Engineer: What is the target?

Analyst: It is the catalytic domain of a D-isomer specific 2-hydroxyacid dehydrogenase from Thiohalomonas denitrificans. The site in question is a surface of helices and loops, with a little strand.

Engineer: The target sequence is: MAMNVMVVDAGYLAGEADFPALEADRFGWSQYGETPVAEVPERCWRSHIVVTAATPLDAATLDALPKLKMVAVAGGECAHIDIEAAQSRGVAVCHVPETHPHKPADAERICHETVANINAFLRGEERNRVC

The starting binder, a nanobody, is: QVQLVESGGGLVQPGGRLRLSCAASGFTVDNYEMQWYRQSPGTERELVAAILWSLGLTDYGDSVKGRFTISRDNAKTTVYLEMNSLKPEDTATYYCSAFKARREYWGRGTQVTVSS

A model of the two together, with the target as the first chain:
């Protein structure tokens, strides 16, 4: 089964948002530079994995994402994610510790580690989990 | 008990119309993704149409876009598939499904046959 990944705010990364390919043979990958919170359901309701650097995912938004299995935070800070709501819905949340998407020097590591977190999730492994 | 019951299938001529219904019972459908799939003998099930119940967002398979319309009736807890401009290649068993909270439910299907 091919997983669909949506990056909602690649433009928030101060450096280049160059995400490596997933190791899976088949997957979907889509990116937006920016997504207003109200547009998250329209863009992501068919997504299995959402990558967000700063775009909030609150409980109401998570309710509109019935296929969502994982949130990959493109950075270290997770204040924009309702962790309890994600946990109660069985949605995994991973991040990239000690990185800041607004720092250009962190962008390459954020992209590589985000993909590594997604690859681990797809293998059934835990990596950099917040929940 | 969650149940999904499809109806409205039948034999129709090319260019004709049919309306399928999927009646849902045993749960409140809020926040469910409701779907129509179809399957011909010897093939895998393919997505025909999907609707997110809460917001009314819709999506369609490429082969039916512009010809089929998915809709819902909140009061009856029912999803519809309006099928127009039917072609012989639309002949299949049509299945309704519901997805929420990692649970997936399927109906038993209704047969649609498009033939002269």
């Amino acid at each position: 089964m091919a997983m669909n990944v949506m990056v909602v705010d690649a433009g928030y990364l101060a450096g280049e948002a160059d995400f490596p390919a997933l190791e899976a043979d088949r997957f979907g990958w889509s990116q937006y530079g920016e997504t207003p919170v109200a547009e998250v359901p329209e863009r992501c309701w068919r997504s299995h994995i959402v990558v967000t650097a700063a775009t909030p995912l609150d409980a109401a938004t998570l309710d509109a994402l019935p296929k969502l299995k994982m949130v990959a935070v493109a950075g270290g800070e997770c204040a924009h994610i309702d962790i309890e709501a994600a946990q109660s819905r069985g949605v995994a949340v991973c991040h990239v510790p000690e990185t800041h998407p607004h720092k250009p020097a962190d962008a390459e590591r954020i992209c590589h580690e985000t993909v590594a977190n997604i690859n681990a999730f797809l293998r059934g492994e835990e990596r950099n989990r917040v929940c | 008990q969650v149940q999904l019951v499809e109806s409205g299938g039948g034999l129709v001529q090319p260019g004709g119309r049919l309306r399928l219904s999927c009646a849902a019972s045993g749960f409140t459908v809020d926040n469910y993704e409701m779907q129509w799939y179809r399957q011909s003998p010897g093939t895998e099930r393919e997505l025909v149409a999907a609707i997110l119940w809460s917001l009314g967002l819709t999506d369609y398979g490429d082969s039916v876009k512009g010809r089929f319309t998915i809709s819902r009736d909140n009061a009856k807890t029912t999803v519809y598939l309006e099928m127009n401009s039917l072609k012989p290649e639309d002949t299949a068993t049509y299945y309704c499904s519901a997805f929420k909270a990692r649970r997936e439910y399927w109906g038993r299907g209704t047969q649609v046959t498009v033939s002269s």

Analyst: Residues are numbered sequentially along each chain, not by an antibody scheme. Every structure and binding outcome here is a computed prediction, with no assay behind it. The starting nanobody has no reliable modelled position on the target, and it is the working design until a variant beats it.

Engineer: Say whether Ala101Gly, in the binder's CDR3, raises predicted binding.

Analyst: It doesn't; predicted binding is flat. Gly101 forms a backbone-to-backbone hydrogen bond with the target's Pro66, but that bond needs no particular side chain and brings no overall gain. Ala101 stays.

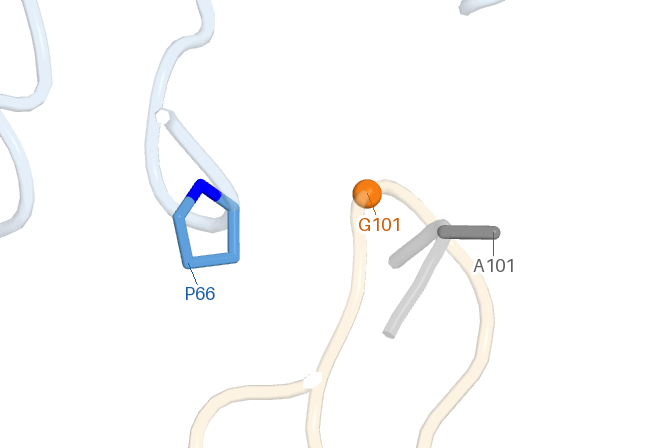
Ala101Gly beside the target's Pro66, with the old side chain gray, the new one orange and target residues blue. Only one of the repeated predictions is pictured each time, with dashes for its possible hydrogen bonds; the description keeps to bonds found in a majority of the models.

Engineer: Does binding get worse or better with Ile51Ala and Leu57Ile together, both in CDR2?

Analyst: Worse, most likely. The model places the binder confidently neither before nor after, so contacts can't explain the decline or assign it to one substitution. Both are dropped.

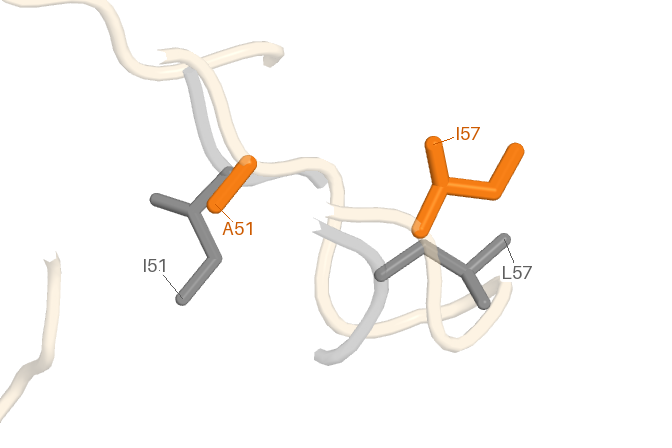
Ile51Ala and Leu57Ile, with the old binder laid onto the new pose and no target residue near enough to draw.

Engineer: Is the effect of Leu55Trp, also in CDR2, positive, negative or null for affinity?

Analyst: Null, by prediction. Tryptophan offers a much larger nonpolar surface, yet the binder's position remains uncertain. Leu55 is retained.

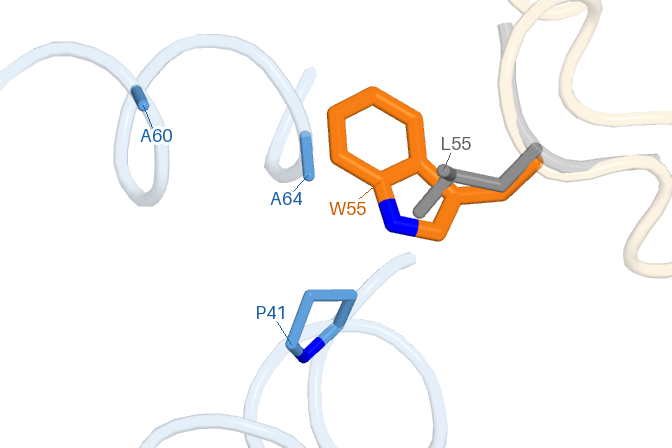
Leu55Trp with the target's Pro41, Ala60 and Ala64.

Engineer: Does the CDR3 variant Arg102Asn show enhanced affinity over the working design?

Analyst: Yes, predicted affinity is enhanced, and the binder now has a credible pose. Asn102 itself keeps no consistent contact with the target, so the benefit appears indirect. Perhaps removing a long, positive side chain eases the approach to a site bearing arginines and lysines. Asn102 joins the working design.

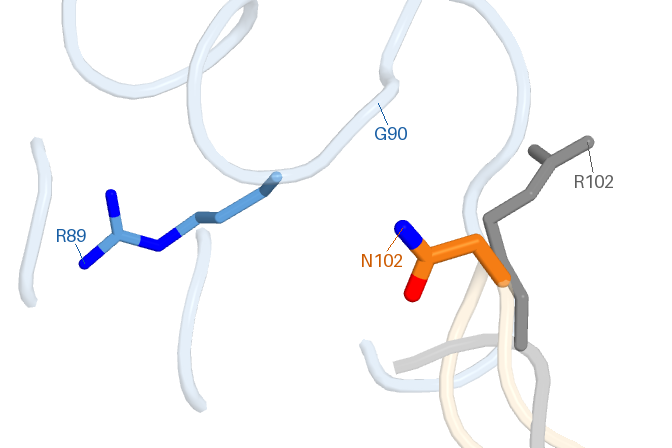
Arg102Asn with the target's Arg89 and Gly90.

Engineer: If Leu52Gln were adopted in CDR2, would it be worth keeping for binding?

Analyst: No, predicted binding declines. Leu52 rests against the target's Trp45, Ala64 and Pro66, a largely nonpolar patch, and with glutamine the pose becomes uncertain. In this design, a polar amide may not make up for the leucine's packing. Leu52 stays.

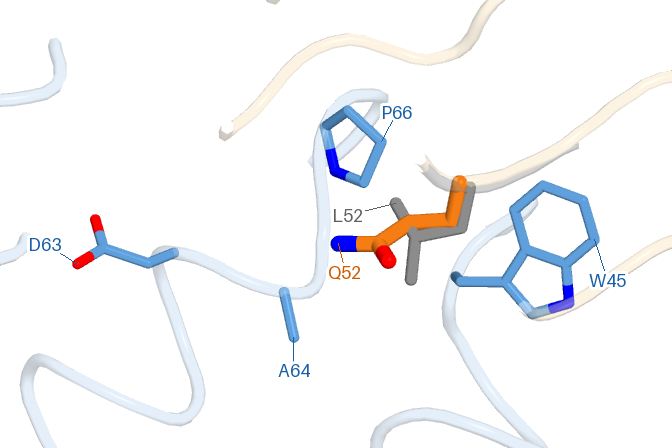
Leu52Gln with the target's Trp45, Asp63, Ala64 and Pro66.

Engineer: Say whether Leu57Glu raises binding.

Analyst: It doesn't; it lowers predicted binding sharply. The binder's Leu57 lies against the target's Glu42 and Trp45, and the variant has no dependable pose. Glutamate plausibly costs twice, giving up hydrophobic contact with the tryptophan and putting a negative charge beside another. It is dropped.

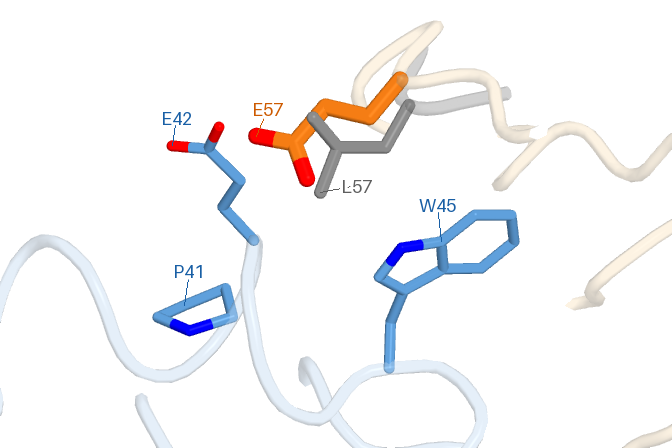
Leu57Glu with the target's Pro41, Glu42 and Trp45.

Engineer: Is binding worse or better with Glu33Asp in CDR1 plus Lys100Leu in CDR3?

Analyst: Worse, most likely. The binder's Glu33 packs against the target's Trp45, Arg46, Pro66 and Lys67, forming salt bridges with Arg46 and Lys67. The shorter aspartate keeps both bridges but packs only against Trp45 and Pro66. Lys100 just grazes the target's Pro66, and Leu100 makes no lasting contact.

Elsewhere, the binder gains hydrogen bonds from Asn31 to the target's Asp63 backbone and from Gln35 to Arg46. It loses a salt bridge from Asp59 to Arg46 and a backbone bond from Ala101 to Pro66. The interface seems to shift unfavorably, though neither substitution can be blamed alone, and neither is kept.

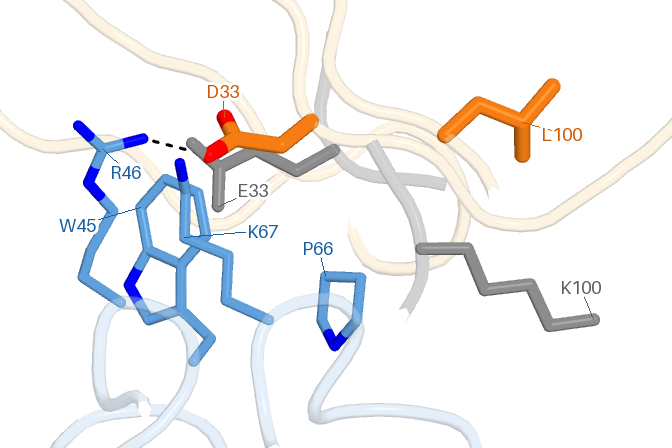
Glu33Asp and Lys100Leu with the target's Trp45, Arg46, Pro66 and Lys67.

Engineer: Is the effect of Leu55Thr on affinity positive, negative or null?

Analyst: Strongly negative in the prediction. The binder's Leu55 sits against the target's Pro41, and with threonine the model no longer settles on a pose. A small, polar side chain may cover the proline ring poorly. Bulky tryptophan was neutral here, though in a design that lacked a clear pose. Leu55 remains.

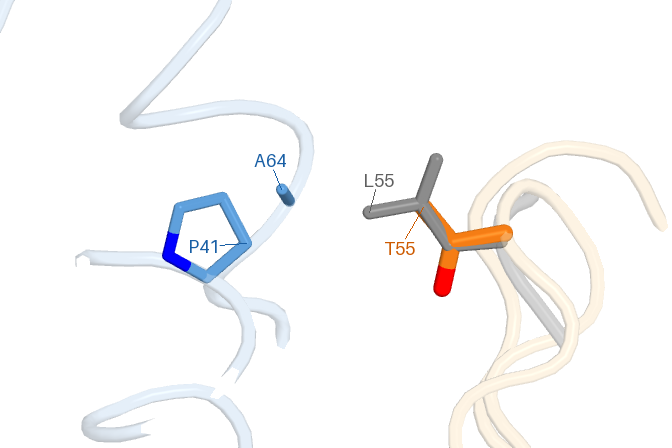
Leu55Thr with the target's Pro41 and Ala64.

Engineer: Does the variant with Asn31Ser in CDR1 and Leu52Ile show enhanced affinity?

Analyst: No, predicted affinity is greatly diminished. The binder's Asn31 touches the target's Asp63, and Leu52 meets Trp45, Ala64 and Pro66; the variant can't be placed with confidence. Serine has less reach, and isoleucine branches closer to the backbone, so either could spoil the fit. Both are discarded.

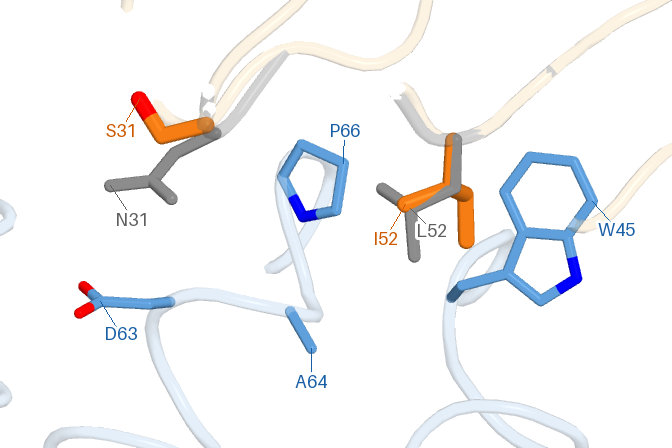
Asn31Ser and Leu52Ile, laid onto the earlier design's pose, with the target's Trp45, Asp63, Ala64 and Pro66.

Engineer: If Leu52Pro and Leu57Glu were adopted together, would they be worth keeping?

Analyst: No, predicted binding falls steeply, and no reliable pose remains. Both of these binder leucines contact the target's Trp45. Proline could distort CDR2, but Leu57Glu is very damaging on its own, so proline's share is unknown. The working design is unchanged.

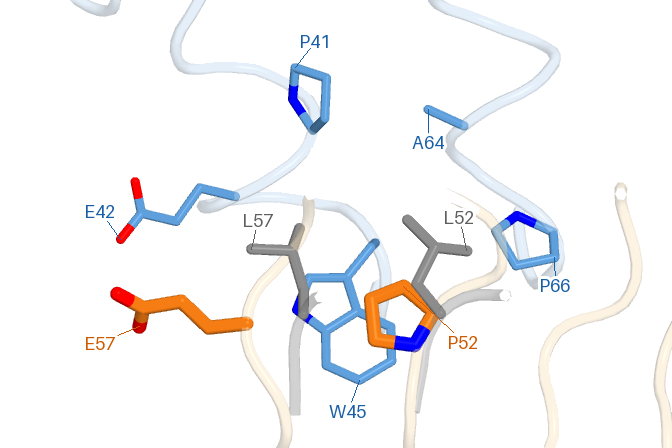
Leu52Pro and Leu57Glu, laid onto the earlier design's pose, with the target's Pro41, Glu42, Trp45, Ala64 and Pro66.

Engineer: Say whether Glu33Arg raises binding.

Analyst: It doesn't; predicted binding drops a long way. Where the binder's glutamate pairs with the target's Arg46 and Lys67, arginine would bring a bulkier, positive group up to two positive neighbors. Repulsion or crowding probably explains why the pose is lost. Glu33 stays.

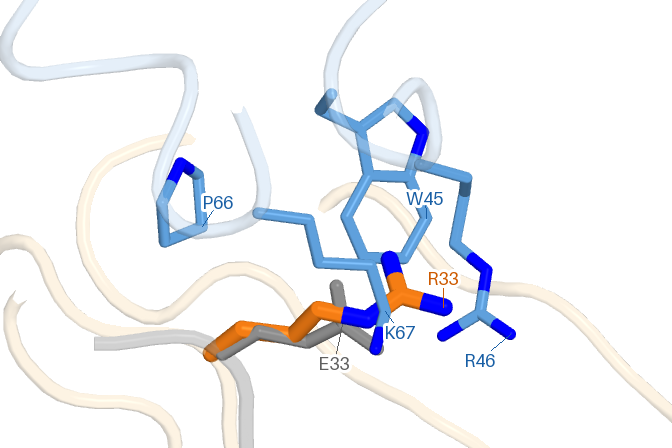
Glu33Arg, laid onto the earlier design's pose, with the target's Trp45, Arg46, Pro66 and Lys67.

Engineer: Does binding get worse or better with Glu33Gln?

Analyst: Most likely neither. Glutamine gives up both salt bridges, but it still packs against the target's Trp45, Arg46, Pro66 and Lys67, and it hydrogen-bonds to Arg46. This suggests that glutamate's length and ability to accept a hydrogen bond matter more than its charge. With nothing gained, Glu33 is retained.

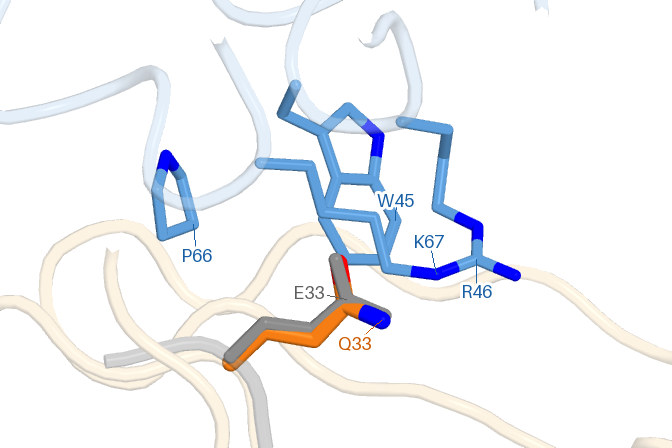
Glu33Gln with the target's Trp45, Arg46, Pro66 and Lys67.

Engineer: Is the effect of Phe99Val, in CDR3, positive, negative or null?

Analyst: Positive, as predicted affinity goes. The binder's Phe99 only brushes the target's Pro66 and Lys67, and valine keeps just the faint touch on Pro66. These contacts don't explain the gain, though a smaller side chain might let its neighbors settle. Val99 is carried forward.

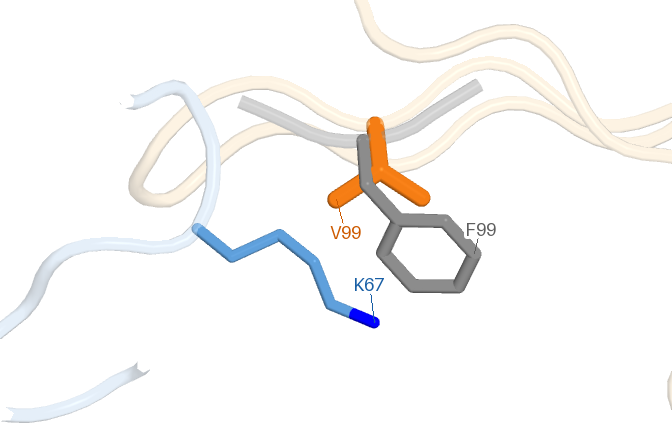
Phe99Val with the target's Lys67.

Engineer: Does the Leu57Phe variant show enhanced affinity over the working design?

Analyst: Yes, modelled affinity is enhanced. Phenylalanine keeps leucine's contacts with the target's Glu42 and Trp45 and also reaches Pro41. A broad, uncharged ring probably suits the proline and tryptophan surfaces, which fits glutamate's poor showing here. Phe57 enters the working design.

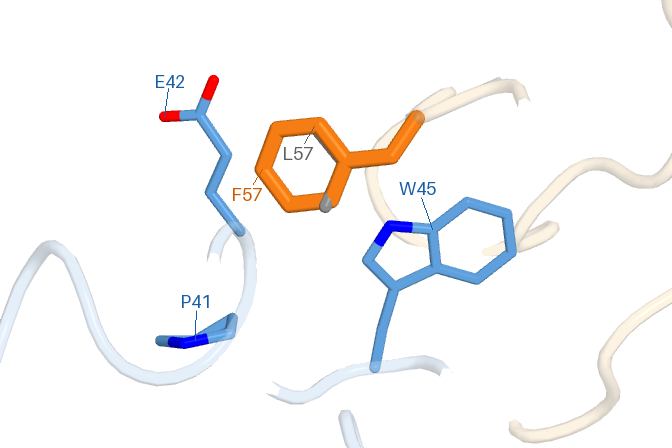
Leu57Phe with the target's Pro41, Glu42 and Trp45.

Engineer: If Gln35Gly, at the end of CDR1, and Leu52Gln were adopted together, would they be worth keeping?

Analyst: Yes, predicted binding improves. The binder's Gln35 lightly touches the target's Arg46 and Lys67, while Gly35 has no stable contact. Gln52 keeps leucine's packing against Trp45 and Pro66, and replaces the packing against Ala64 with a hydrogen bond to that residue's backbone. In the binder's framework, Glu44 gains a salt bridge with the target's Arg26, and Leu47 now meets Arg46.

Leu52Gln alone was unfavorable earlier, so context evidently matters. Glycine may make room for the binder to sit differently, but Val99 and Phe57 are also new since then, and neither substitution in this pair can claim the credit. Both are kept.

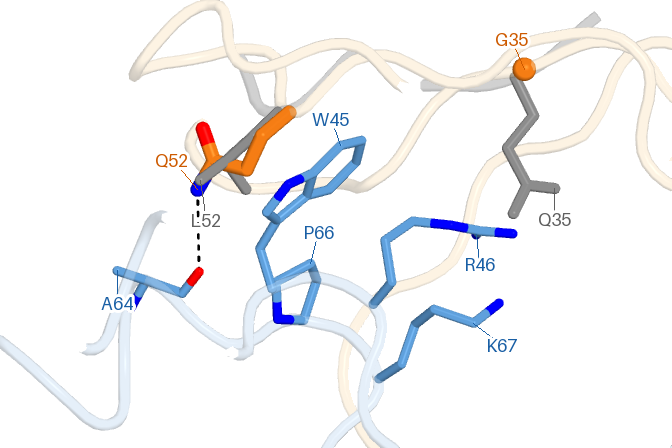
Gln35Gly and Leu52Gln with the target's Trp45, Arg46, Ala64, Pro66 and Lys67.

Engineer: Which design comes out best overall?

Analyst: The one carrying Gln35Gly, Leu52Gln, Leu57Phe, Phe99Val and Arg102Asn. It is predicted to bind far better than the start, with a confidently modelled interface.

Its sequence is: QVQLVESGGGLVQPGGRLRLSCAASGFTVDNYEMGWYRQSPGTERELVAAIQWSLGFTDYGDSVKGRFTISRDNAKTTVYLEMNSLKPEDTATYYCSAVKANREYWGRGTQVTVSS

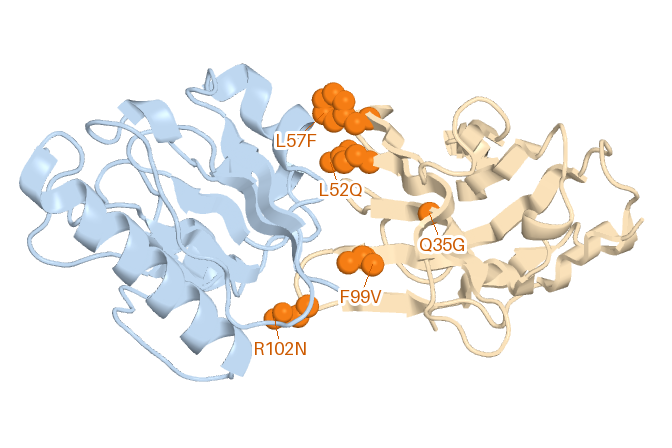
The final complex, with the target pale blue, the binder pale orange and side chains that differ from the start as orange spheres.

Engineer: What does this target want from a binder?

Analyst: The predictions favor covering the target's Trp45 and Pro66 while giving Arg46 and Lys67 acidic or polar partners. The binder's CDR2 does much of this. Ala50, Gln52, Phe57 and Asp59 all meet Trp45, with the aromatic ring at 57 extending to Pro41 and Asp59 pairing with Arg46. Binder position 33 suits glutamate or glutamine, and position 52 suits leucine or, in the final setting, glutamine bonded to the target's backbone.

Around that core, the binder's Lys100 and the Ala101 backbone hold Pro66, and Asn31 meets Asp63. Framework residues Tyr37, Glu44 and Leu47 reach the target's Met1, Arg26 and Arg46, respectively. Smaller side chains are favored at binder positions 99 and 102, despite little direct contact.

The predictions argue against arginine at binder position 33, glutamate at 57 and threonine at 55. Isoleucine and proline at 52 are suspect too, although each appears only alongside another substitution.